# Mutating a minibinder against a phasin family protein

The target, a phasin family protein from Oceanospirillaceae: MFQDMNQLLQESMAPFKKMMEIQQEMLERITRQQIECTQQCIEATMAQAAALQKAENPQQFIEMQQDYTKRLEEALVAARDSNVQTVQQAQKAVQELTAASLGGK

The starting binder, 66 residues long: QNLDIAERFADRLNEVTLEPILKFHKKALRSGSGDGSEEAEEELRREVKQAVQQIVNEFSIEIAAS

In silico complex, binder last:
């Protein structure tokens, strides 16, 4: 009796454990990506601050700001593309878990 | 579709990341101090990490509900 109840509890908890693992992996990957993106933006910002001290005319200022904006956009686009993929992989894993739990053939 | 949800989530993550970066930019332009810069960088990374965790928690609820 106690063995049967423990087995039933373990079998019913397995899908929740797997769901939590999917969520945890997604959180870890997205956090790592956004911290990397942030580091790239920090480096671009510090380089821009140093460059602006050397600007000699309005045209140089405009060009420096355009380059800085491009560097930020490139980091954000890379993070967006990576995170779309990470979210899609988590969605797929959840779908596969749901199919297996409903009686997977 | 699932692609639409993934794109919305990725855009929100960048939105919550960009806001602290813009604050850091203002500080970097006013400050020349290396010590102040390192503290601002650490604060920025901490703000981003907290915001990301909040967004991921919200999105996980949306995935589970779908």
């Amino acid at each position: 009796m106690f063995q049967d109840m423990n087995q039933l509890l373990q079998e019913s908890m397995a899908p929740f454990k797997k769901m939590m693992e999917i969520q945890q992996e997604m959180l870890e990957r997205i956090t790592r990506q956004q911290i990397e993106c942030t580091q790239q933006c920090i480096e671009a910002t510090m380089a821009q601050a140093a460059a602006l001290q050397k600007a000699e005319n309005p045209q140089q200022f405009i060009e420096m700001q355009q380059d800085y904006t491009k560097r930020l956009e490139e980091a954000l686009v890379a993070a967006r593309d990576s995170n779309v993929q990470t979210v899609q992989q988590a969605q797929k894993a959840v779908q596969e878990l749901t199919a297996a739990s409903l009686g997977g053939k | 579709q699932n692609l639409d949800i993934a794109e919305r989530f990725a855009d929100r993550l960048n939105e919550v990341t960009l806001e602290p970066i813009l604050k850091f930019h203002k500080k970097a332009l006013r400050s020349g101090s290396g010590d102040g810069s390192e503290e601002a960088e650490e604060e920025l990374r901490r703000e981003v990490k907290q915001a990301v965790q909040q967004i991921v928690n919200e999105f996980s609820i949306e995935i589970a509900a779908s």

The binder laid two helices along a helical target surface. This site combined hydrophobic side chains, including I30, I42, L76 and V87, with polar ones such as Q34 and R80. Nothing here was measured: all structures and effects on binding are predictions.

## I5Y+L13Q+H25V+V48T

Variant I5Y+L13Q+H25V+V48T, scored against the target, showed a large predicted loss in affinity. Binder L13 had packed against target I30 and N83, and binder V48 against target Q34 and I35. Making both polar may have been costly, as may losing binder H25's hydrogen bond to target Y68, but no reliable pose emerged.

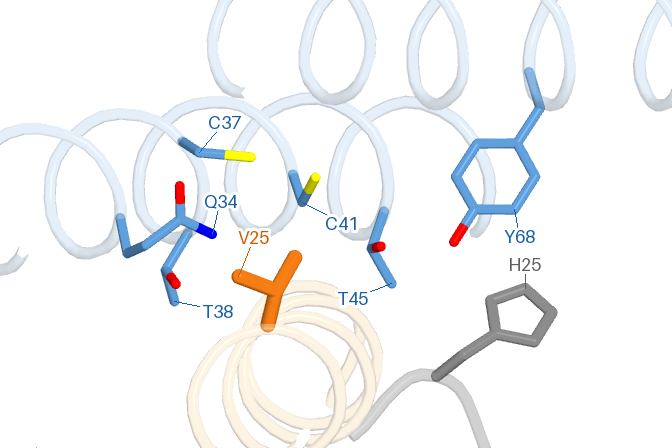
H25V overlaid on the earlier pose, with the old side chain gray, the new one orange, and target residues including T45 and Y68 blue. Each close-up shows one of several predicted models, with close polar atoms joined by dashes; the description keeps to bonds found in a majority of the models.

## D11Y+L13I+E41L+V52K

Against the target, the D11Y+L13I+E41L+V52K variant was predicted to perform far worse than the running best. It could not be placed with confidence. Binder V52 had nestled against target I30, T31 and Q34, probably an awkward place for a long, charged lysine, though no mutation was isolated.

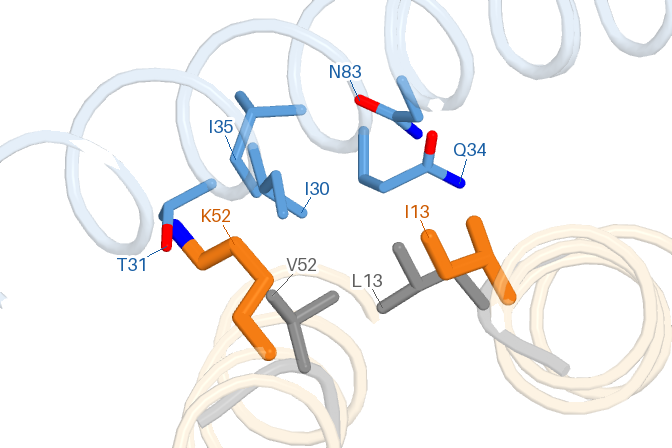
V52K and L13I overlaid on the earlier pose, with target I30, T31, Q34 and N83.

## N57R

In this binder, N57R was predicted to boost binding, and it became the running best. The asparagine had grazed target Q23, while the arginine made no lasting target contact. The contacts do not explain the gain.

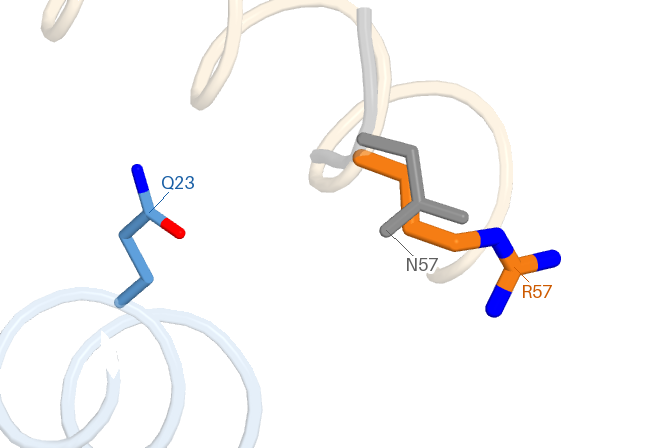
N57R with target Q23.

## H25K

Variant H25K brought essentially no predicted change in affinity and was not kept. The histidine had rested on target T45 and Y68, whereas the lysine only brushed target L52 in a different pose. A similar outcome thus concealed a different way of binding.

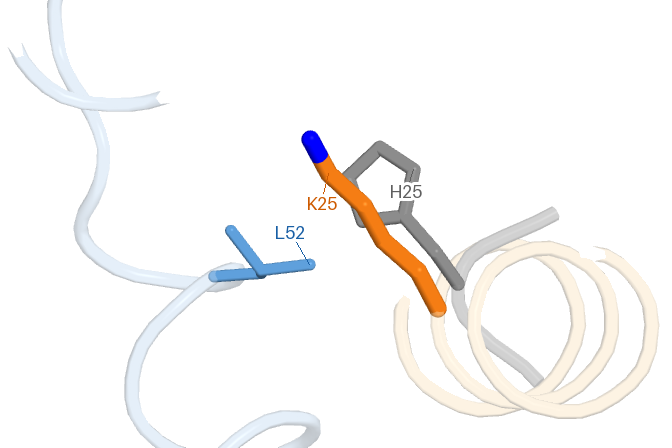
H25K with target L52, the old binder overlaid on the new pose.

## F9H+I21V+F24L+S37N

The F9H+I21V+F24L+S37N variant was predicted to perform far worse than the running best. Binder F9 had covered target I30 and V87, and binder F24 target I42, T45 and M46. Their replacements hardly reached the target, and binder residue 21 moved from target C41 to A49 in a new pose. Shrinking several hydrophobic side chains together may have undone the fit.

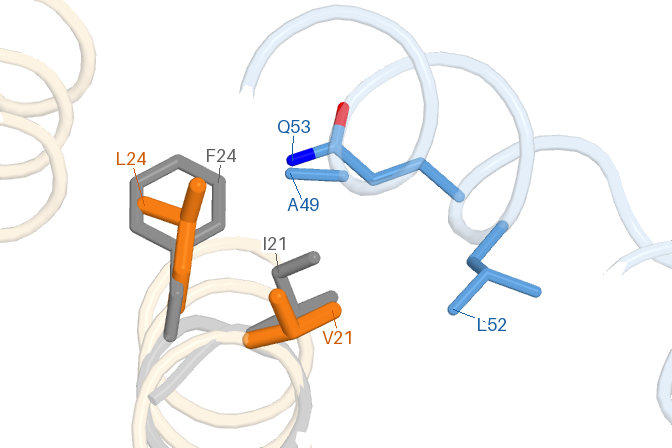
I21V and F24L with target A49, L52 and Q53, the old binder overlaid on the new pose.

## H25M

In this binder, H25M sharply reduced predicted binding. Methionine kept the contacts with target T45 and Y68 and added L72, but neighbouring binder F24 lost target T45 and M46. The extra hydrophobic contact may have come at that neighbour's expense.

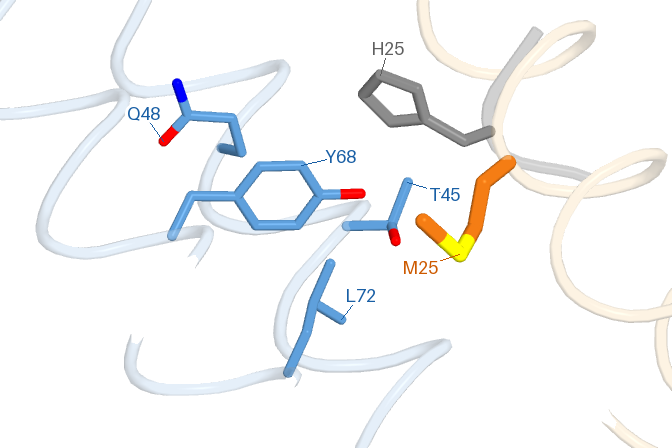
H25M with target T45, Y68 and L72.

## F9H+A28T+L44M+R45K

Variant F9H+A28T+L44M+R45K showed a large predicted loss in affinity. Binder L44 had packed against target T38 and I42, and binder R45 had hydrogen-bonded to target Q39, but no trustworthy pose showed what followed. The recurrence of F9H cast suspicion on that more polar ring without isolating it.

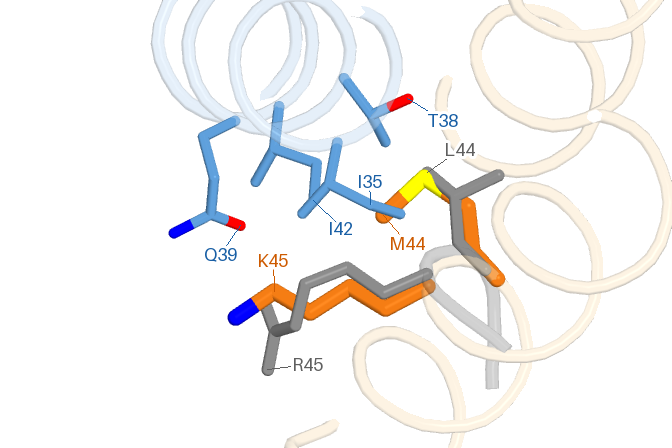
R45K and L44M overlaid on the earlier pose, with target T38, Q39 and I42.

## A6G+L13I+H25F+R45E

Against the target, A6G+L13I+H25F+R45E was expected to perform far worse than the running best. Binder F25 reached target C41, I42 and L72, but the pose shifted. Binder E45 lacked the arginine's hydrogen bond to target Q39, and binder N14 lost its bond to the target L76 backbone. The new packing apparently could not offset the disruption.

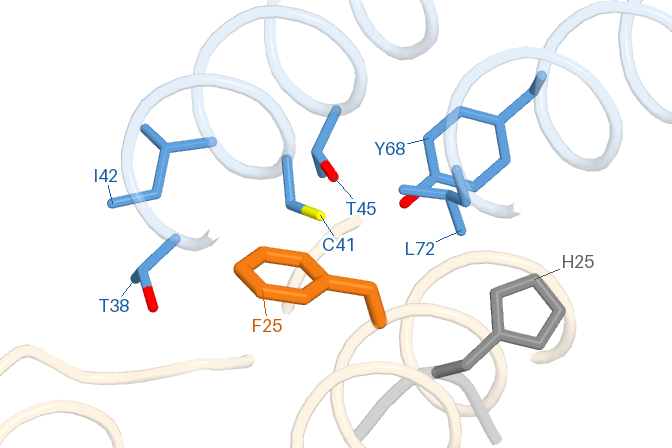
H25F with target C41, I42, T45, Y68 and L72, the old binder overlaid on the new pose.

## A28I+R45L+V52T+A64F

In this binder, A28I+R45L+V52T+A64F improved predicted binding, and all four joined N57R in the running best. Two alanines had scarcely met the target. Now binder I28 packed against target T45 and M46, and binder F64 against target Q23, M26, A90, Q91 and V94.

Binder L45 traded the hydrogen bond to target Q39 for packing against I35, T38 and I42. Binder T52, about valine's size, kept target I30 and exchanged Q34 for T31. Covering more hydrophobic surface plausibly helped, though no single mutation can take the credit.

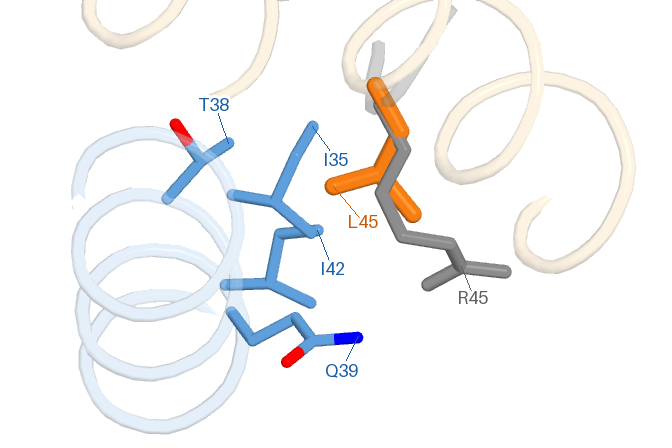
R45L with target I35, T38, Q39 and I42.

## L44F

Variant L44F produced a large predicted loss in affinity. The ring retained target T38 and I42 and added C41, but binder N14 lost its hydrogen bond to target Q34, and binder L18 left target L76. The added bulk may have unseated the first helix.

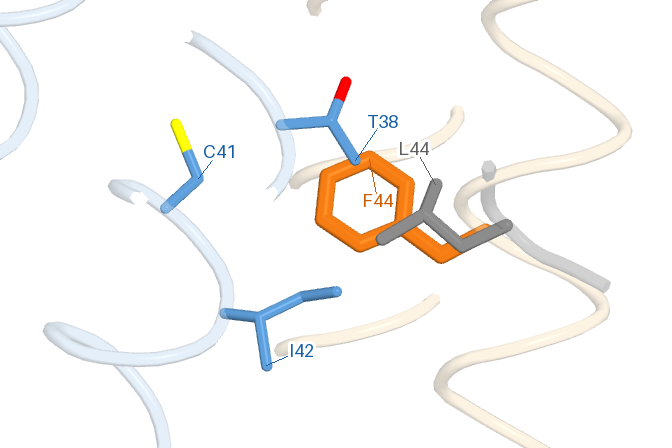
L44F with target T38, C41 and I42.

## A6G

The A6G variant was predicted to perform on par with the running best and was not adopted. The alanine's packing against target V84 and V87 faded to a light touch, suggesting that its methyl group contributed little.

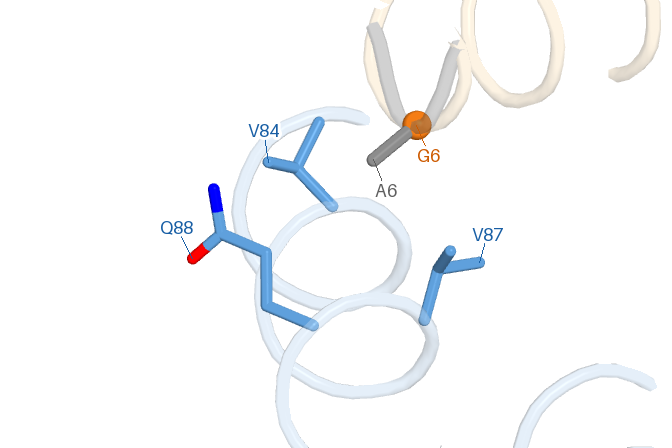
A6G with target V84, V87 and Q88.

## L3Q+H25E+D35E+E41I

In this binder, L3Q+H25E+D35E+E41I left predicted binding about the same, so the running best stood. Binder loop positions 3 and 35 had little or no target contact. Binder E25 still lay against target T45 and Y68, and binder I41 against target I42, consistent with both positions accepting different chemistry.

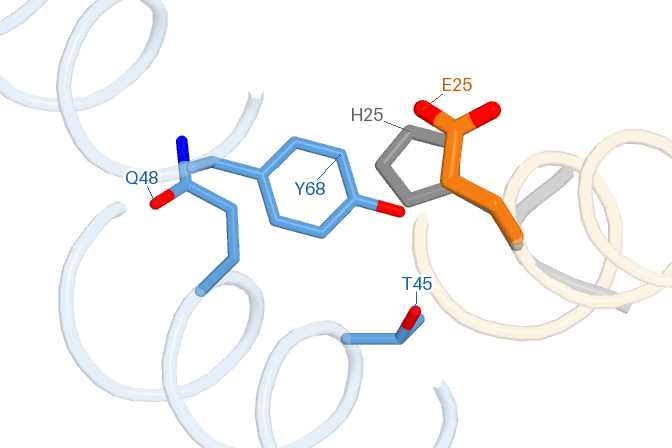
H25E with target T45, Q48 and Y68.

## F9H+L18F+H25W+G34P

Variant F9H+L18F+H25W+G34P gave a large predicted loss in affinity. Binder F18 stayed on target L76, but binder H9 lost touch with the target. Binder W25 left target Y68 and spread over T45, Q48, A49 and L52. The hydrogen bond from binder N14 to target Q34 vanished again, and the individual effects could not be separated.

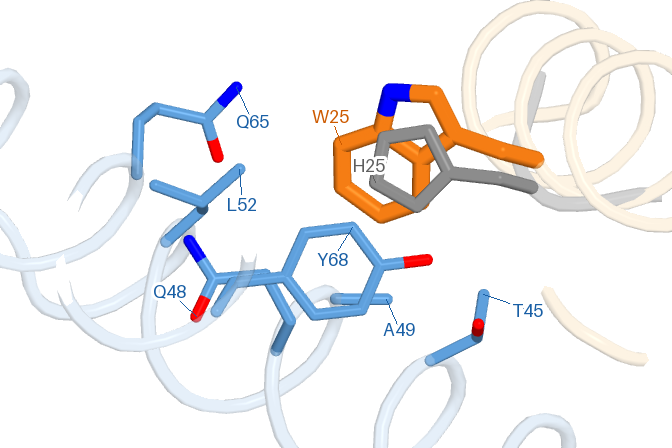
H25W with target T45, Q48, A49, L52 and Y68.

## V48I

Against the target, V48I was expected to perform on par with the running best and was not kept. Isoleucine met the same target residues, Q34 and T38, although binder L18 lost target L76. There seemed to be room for one more carbon, but no reward.

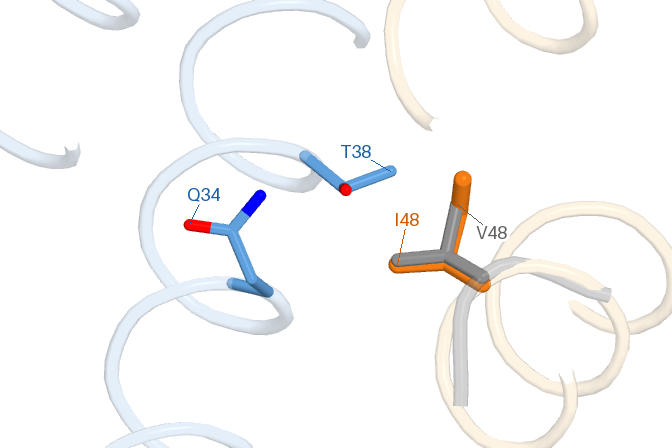
V48I with target Q34 and T38.

## D11K

In this binder, D11K did not appreciably alter predicted binding, and it was not carried forward. Reversing the charge broke the salt bridge to target R80, and binder E7 also left that residue. The bridge was evidently dispensable, perhaps because water competes well for surface charges.

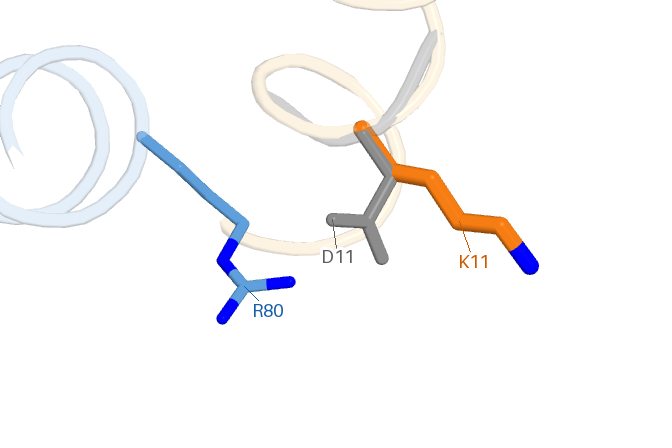
D11K with target R80.

## V48F

Variant V48F showed a predicted loss in affinity. The ring added target C37 to Q34 and T38, but binder N14 and T17 both lost their hydrogen bonds to target Q34. Unlike isoleucine, phenylalanine probably crowded this polar cluster.

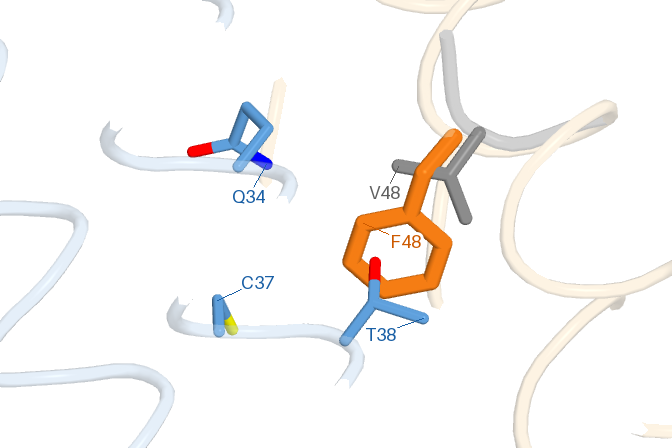
V48F with target Q34, C37 and T38.

## V56I

The V56I variant was predicted to perform on par with the running best and was not adopted. Both side chains packed against target L27 and I30, so the extra carbon seemed to add little.

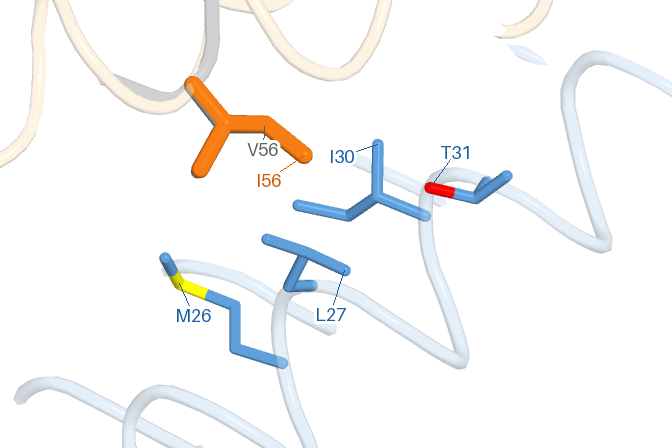
V56I with target M26, L27, I30 and T31.

## What the target wants from a binder

The best design overall carried A28I+R45L+V52T+N57R+A64F, with a confidently modelled interface and better predicted binding than the start.

Its sequence: QNLDIAERFADRLNEVTLEPILKFHKKILRSGSGDGSEEAEEELLREVKQATQQIVREFSIEIFAS

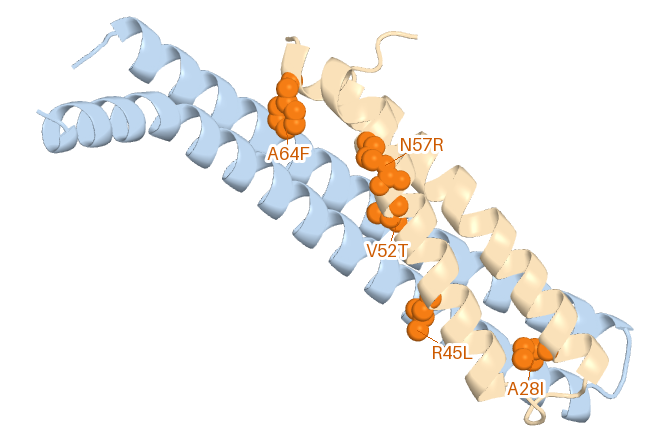
The final complex, with the target pale blue, the binder pale orange, and side chains that differ from the start as orange spheres.

The predictions favored broad hydrophobic coverage. Binder F9 lay over target I30 and V87; binder I21, F24, I28, L44 and L45 covered the target stretch from I35 to M46; and binder F64 reached target M26 and V94. The support for I28, L45, F64 and the small T52 was collective, while the benefit of R57 remained unexplained.

They also favored polar N14 and T17 on the binder, hydrogen-bonded to target Q34: every variant that lost N14's bond fared worse. Moderate aliphatic side chains suited binder positions 44 (leucine), 48 and 56 (valine or isoleucine). Positions 6 and 11 were more forgiving.

Binder position 25 appeared to prefer polar side chains. Histidine, lysine and glutamate were tolerated, whereas every variant with a hydrophobic replacement fell far behind, though only methionine was tested alone. The predictions argued against phenylalanine at 44 or 48 and, less directly, histidine at 9. New contacts tended not to pay when they displaced established ones.